Substitutions in a minibinder against alpha-soluble NSF attachment protein

A tyrosine on a helix of the target, alpha-soluble NSF attachment protein from leaf beetles (Chrysomelidae), lies against both helices of a 66-residue minibinder. Around it runs a hydrophobic strip bordered by charged side chains. Every structure and binding outcome here is predicted, and none is measured.

Target sequence: MSHIETKAHQLMQEAEKKLSSGGFFRNLFTKSSERIEESIEYYMRAANLFKMSKNWSQAGHAFEDAADQCLRNNNEAEAAINYVEAAVCFKKCDVVKAIDLYTKAIELYQERDLVHSGVYRTSVRVEPMDAGRRLVCFI

Starting binder: SERIEIREERAEVARRRYRRLLKKKKSGGPHDDEEEREVRQEVIELLLELLEELQEEVREAAEERQ

Here is the predicted structure of the unmutated complex.
């Protein structure tokens, strides 16, 4: 394993440690969104190092992990960007996975566009509501 | 293929521009909502074109295996 890949794996472990370190006192003073943002940075750095070593599979997974954390943080725009970065990596080793991630990214870009423009999609049922979230005023 | 590579490069340029616009908005810098929407739409269009080319390439490969 190259020095670059070793560092990339260390960054992946750092990201996961940030997500799992939820001690009682930290819940009182450290927002989970702040830990999530730090993990995103570590995942993205790891992904770029995996790209430098041409480990396209692990680079893709690292970017996908970053995107998933962006969604947890309600940052759909950054999630879409990272899903595309993952898809670019996977296109070199797993085209089916790449297509899936491109599709997911496009859906996220389109959702932001629909909300911003005020245009509603009738061909796709709008299901932003569930029983516990129906109070959100959609129009 | 060469078409896919060209489309990827164009999409990357659009995505980098979009990301820069988002970073300026997040930091409280000058922000043009019209520009953001236009760049986002450009990203969507480029990604859809890329996706269609990739799906066609996969379909062609599957047919060759028949």

That tyrosine is the target's Y109. Each mutant carries substitutions in the binder and is compared with the running best, initially the starting design.

1. Would E8Q with V43L make the binder better? Probably not; it looks far worse. On helix 1, E8 forms a salt bridge with target K91, whereas neutral Q8 offers a hydrogen bond and leans on target V88. On helix 2, L43 meets target Y109 as valine does. Either the lost charge pair or the added bulk could be responsible.

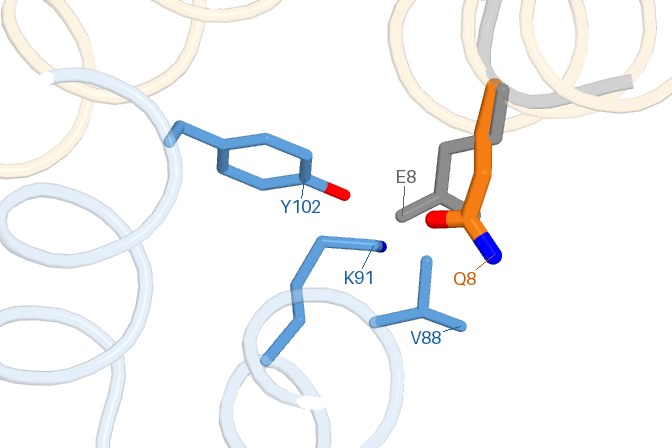
E8Q beside target V88, K91 and Y102, with the old side chain gray, the new one orange and target residues blue. Dashes in these pictures mark polar contacts in a single prediction; the text follows the consensus of the predictions, so the two can differ.

2. Does L22S with L54M bring about stronger binding than that of the running best? No, predicted binding weakens. Binder L22 only grazes target A77, I81 and R112, and the smaller serine grazes just A77. M54 keeps leucine's neighbours, target K91, I99 and Y102. Flexible methionine may fit less snugly, but the contacts give no clear cause.

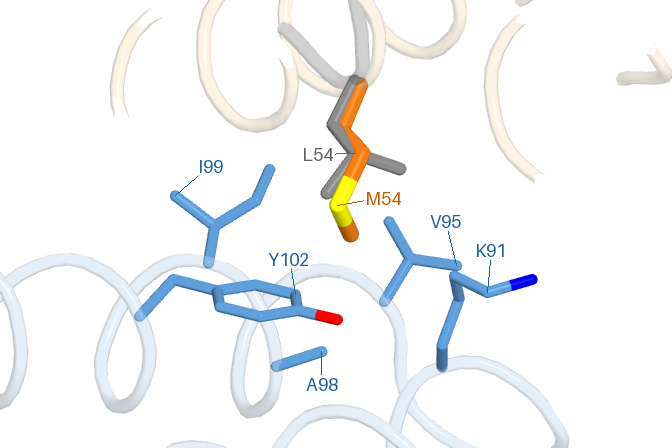
L54M among target K91, V95, I99 and Y102, with the old binder laid onto the new pose.

3. Is complex formation favoured or disfavoured by D33R with Q41G? Disfavoured, in the prediction. Binder D33 and Q41 merely brush target H116 and D113, and neither replacement makes a lasting contact. Farther away, binder R15 loses its salt bridge to target E85. Glycine tends to destabilise helices, so the effect may be indirect.

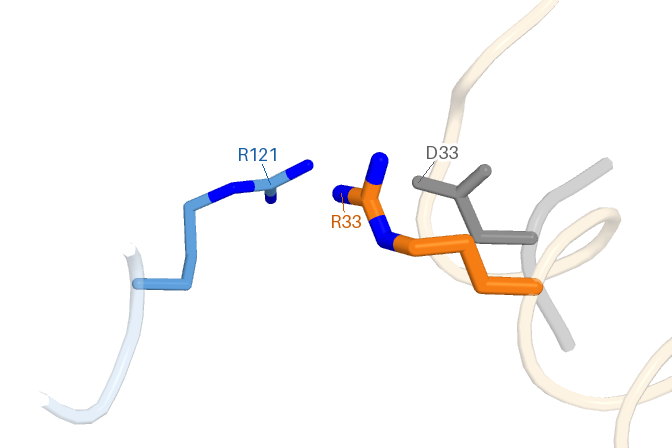
D33R shown with target R121.

4. Could R40Y with L54I give the binder a tighter hold? No, a looser hold is expected. Binder R40 lies against target Y109 and pairs with D113, despite the like charge of nearby R112. Y40 touches target R112, D113 and H116 and hydrogen-bonds to the R112 backbone, but gives up the salt bridge and Y109. I54 retains leucine's partners with a different shape, so either substitution may be costly.

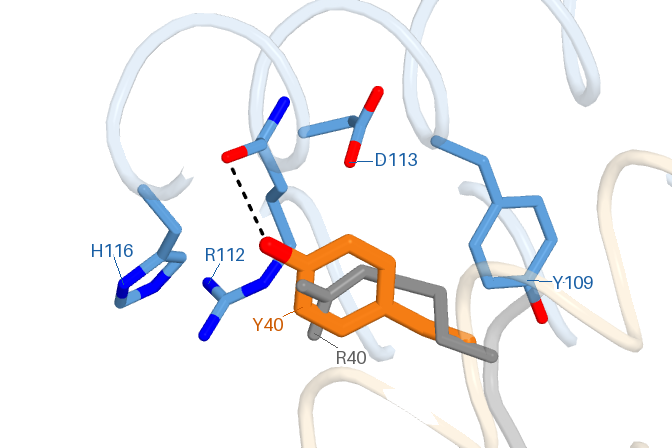
R40Y near target Y109, R112, D113 and H116.

5. How would binding shift if the binder took on R37N and V43T? It would probably not shift. Binder position 37 loses only a faint touch on target D113, and threonine, shaped much like valine, still rests on target Y109. Binder Y18 and L22 gain packing around target A77, without evident benefit.

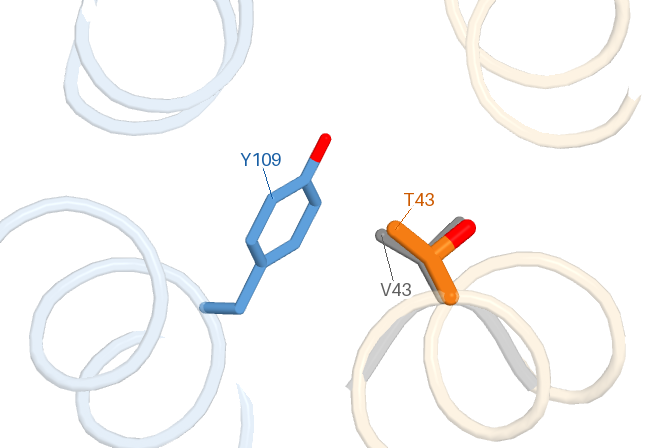
V43T beside target Y109.

6. How would K25L with L51D change the interaction? It is predicted to weaken it greatly, and no reliable pose emerges. K25L removes a positive charge near target R112, which should be harmless. Binder L51, however, sits against target I99, T103 and I106, and burying aspartate in such oily surroundings is the likelier problem.

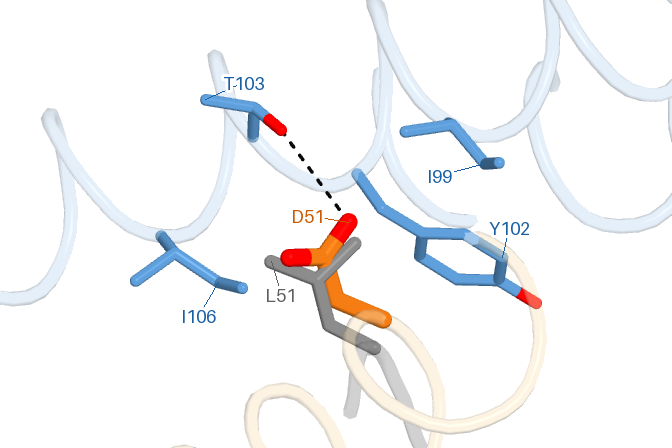
L51D with target I99, Y102, T103 and I106.

7. Would I44Y with Q55K make the binder better? Probably, yes. Binder I44 touches target Y109 and Q110, and the larger tyrosine also reaches I106, plausibly covering more of the hydrophobic strip. K55 lies on target I99 as glutamine does. Binder L54 gains target V95, while binder E36 and R40 lose their salt bridges. This mutant becomes the running best.

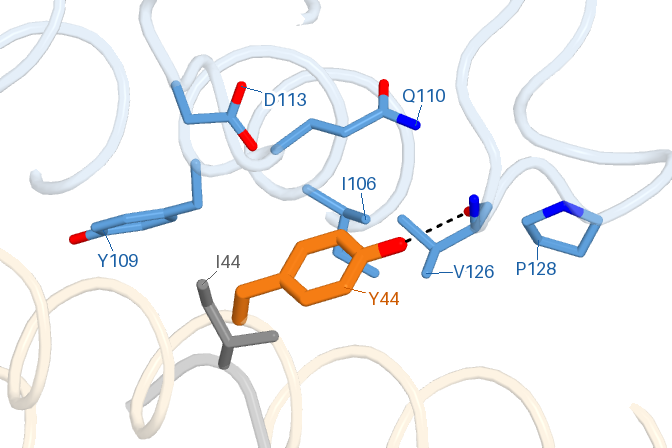
I44Y near target I106, Y109, Q110 and D113.

8. Does I4Q with K55Y bring about stronger binding? No; predicted binding matches the running best. Q4 gives up isoleucine's contact with target K91, and Y55 stays on target I99. The pose shifts, with helix 1 gaining target A77, I81 and N82 while helix 2 loses T103 and V95. These changes may offset one another.

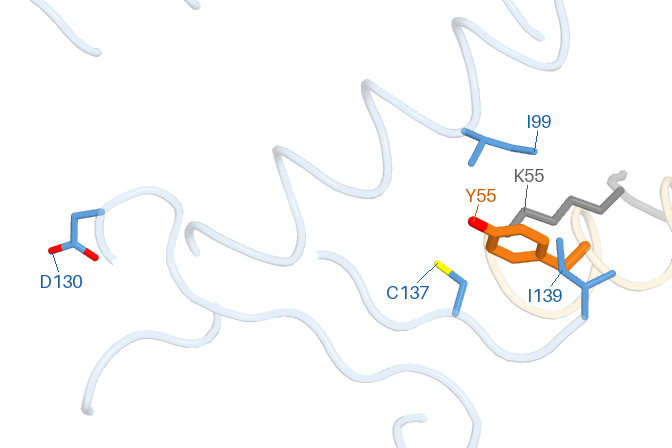
K55Y near target I99, D130, C137 and I139.

9. Is complex formation favoured or disfavoured by R15A with Y44L? The model disfavours it. Alanine is too short to keep R15's packing on target V84 and cannot replace its salt bridge to E85. L44 still touches target I106, Y109 and Q110, but without tyrosine's broad ring. Both losses could matter.

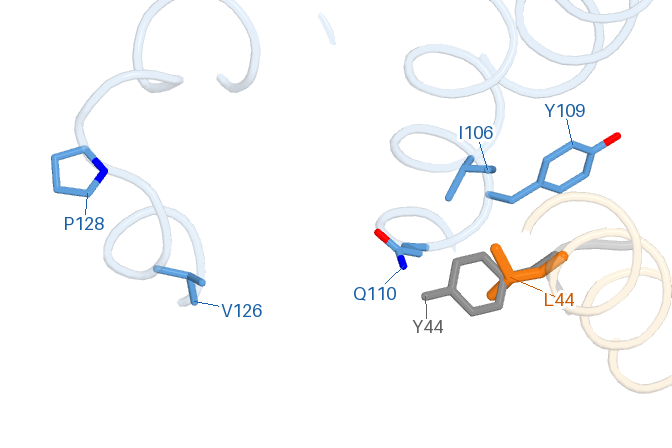
Y44L near target I106, Y109 and Q110.

10. Could E5W with E52N give the binder a tighter hold? No, the modelled hold stays similar. Binder E5 scarcely reaches target K91, and W5, E52 and N52 all lack stable contacts. Even a large aromatic ring seems to add nothing when it has no partner.

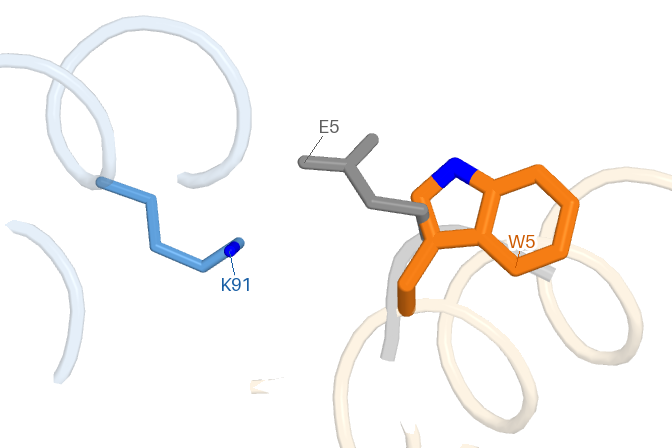
E5W shown with target K91.

11. How would binding shift if the binder took on E5K and K55Q? It would probably stay as it is. K5 makes no lasting contact, and Q55 keeps target I99. Since restoring the original glutamine has no apparent cost, I44Y is the likelier source of the gain in mutant 7.

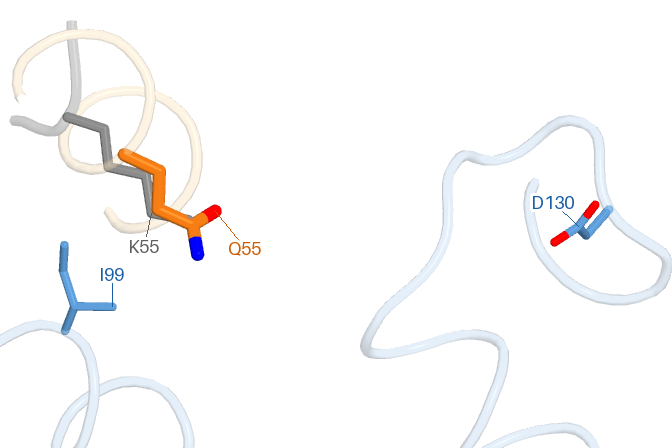
K55Q near target I99 and D130.

12. How would K55N with V58W change the interaction? It would likely weaken it. The shorter N55 nearly loses target I99, while W58 extends valine's contact with target V95 to V96 and I99. Lost reach at position 55 or crowding at 58 could outweigh the extra packing.

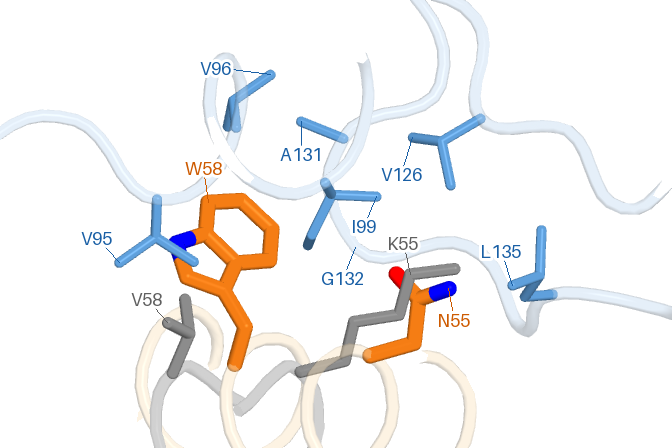
V58W and K55N near target V95, V96, I99 and V126.

13. Would R15Y with L54I make the binder better? Probably not; it looks worse. Y15 keeps target V84 but trades the salt bridge to E85 for a hydrogen bond. Binder R16 pairs with E85 instead, while nearing the like charge of target K51. I54 loses target V95. As in mutant 4, isoleucine may fit poorly, though again it is not tested alone.

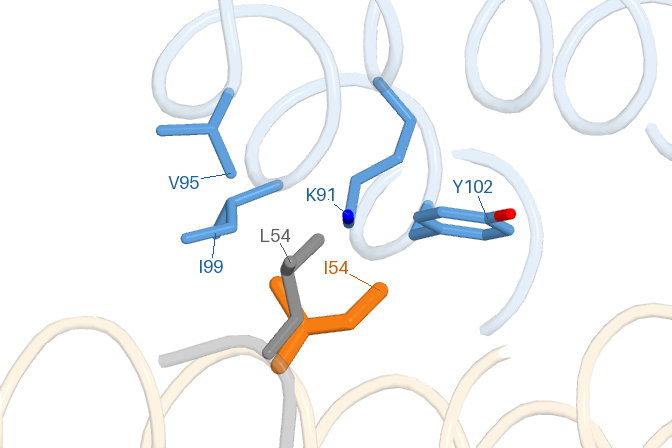
L54I among target K91, V95, I99 and Y102.

14. Does L51V with K55R bring about stronger binding? No; computed binding is about the same. The smaller V51 leaves target I99 and T103, keeps I106 and picks up Y102. R55 stays on target I99 and hydrogen-bonds to T103. Leucine's full bulk appears dispensable at position 51, unless arginine is compensating.

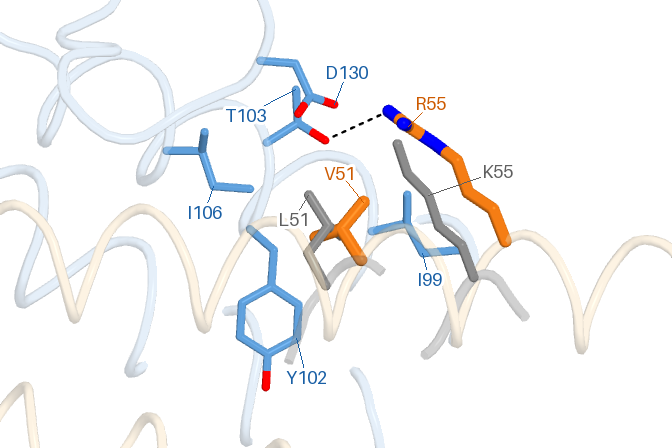
L51V and K55R near target I99, Y102, T103 and I106.

15. Is complex formation favoured or disfavoured by R15Y with L51K? Strongly disfavoured, by prediction. Y15 again hydrogen-bonds to target E85, while K51 lies among target I99, Y102, T103 and I106 with no acidic partner. The drop exceeds that of mutant 13, which shares R15Y, suggesting that position 51 tolerates a positive charge as poorly as a negative one.

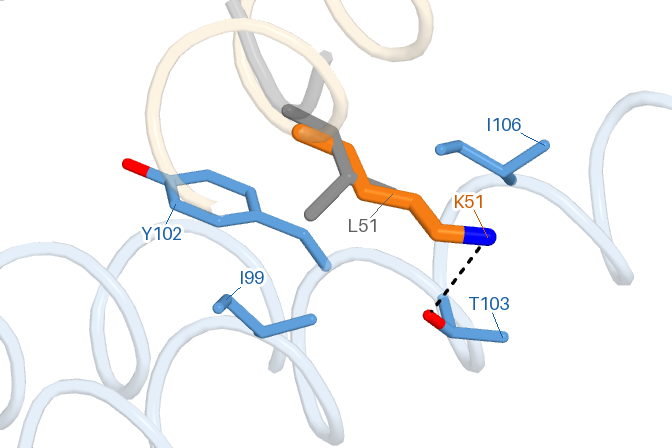
L51K among target I99, Y102, T103 and I106.

16. Could V43A with L51A give the binder a tighter hold? Yes, a tighter hold is predicted. A43 almost leaves target Y109, and A51 exchanges target I99, T103 and I106 for Y102, which binder L50 now hardly reaches. Binder Y18 gains target A77 and I81, and binder R19 hydrogen-bonds to target N82. Small, helix-favouring alanines may let the binder settle more comfortably, though neither can be credited alone. This mutant becomes the running best.

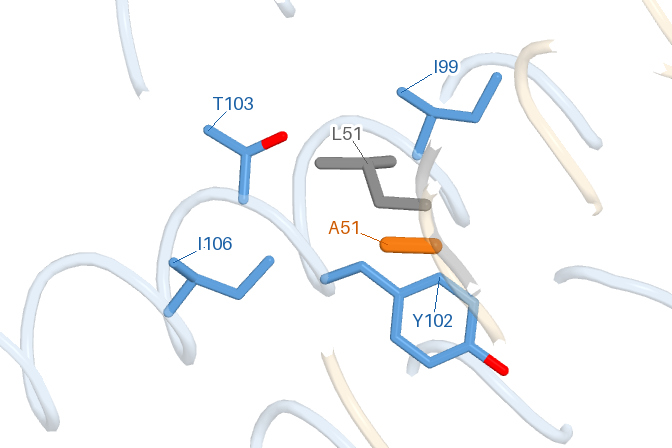
L51A near target I99, Y102, T103 and I106.

17. How would binding shift if the binder took on D33L and L50I? It would probably change little. Binder position 33 remains off the interface. I50 restores packing on target Y102, but that contact seems to add little, and the running best stands.

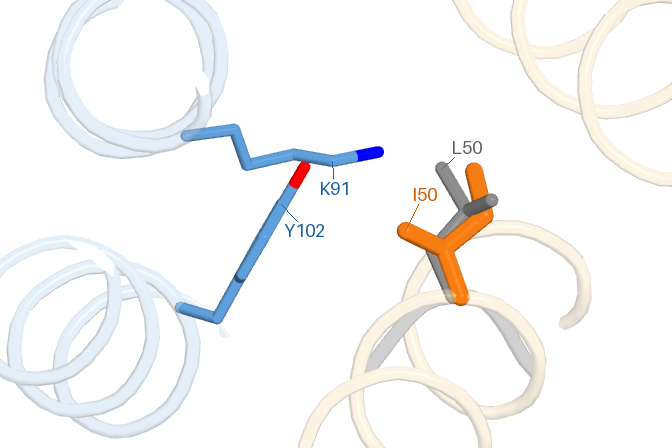
L50I near target K91 and Y102, with the old binder laid onto the new pose.

The best design overall is mutant 16, which carries V43A, I44Y, L51A and Q55K. It is predicted to bind better than the starting design, with a confidently modelled interface.

Final binder: SERIEIREERAEVARRRYRRLLKKKKSGGPHDDEEEREVRQEAYELLLELAEELKEEVREAAEERQ

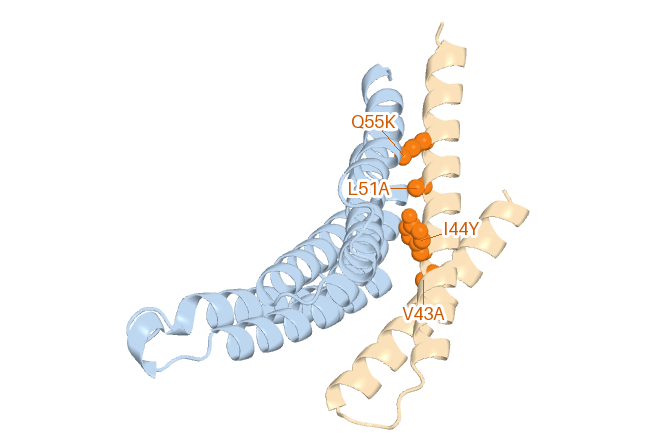
The whole final complex, with the target pale blue, the binder pale orange and the side chains that differ from the start as orange spheres.

The predictions favour a binder whose helix 2 covers the target's hydrophobic strip. Tyrosine at binder position 44 spans target I106, Y109 and Q110. Binder L47 and L48, never varied, also lie on I106, while leucine at 54 and valine at 58 cover target V95 and I99. Small, uncharged side chains suit positions 43 and 51, with the alanine pair faring best. Position 55 accepts lysine, glutamine, arginine or tyrosine, all long enough to reach target I99.

Around the strip, the favoured design pairs binder E8 with target K91, R15 with E85 and R40 with D113, while binder Y18 and R19 rest on target I81. Binder positions 5 and 52 seem to offer little. The clearest thing to avoid is a charge at position 51. Less certainly, because substitutions come in pairs, the predictions also argue against replacing E8, R15, R40 or L54, enlarging 43 or 58, shortening 55 to asparagine, and placing glycine within helix 2.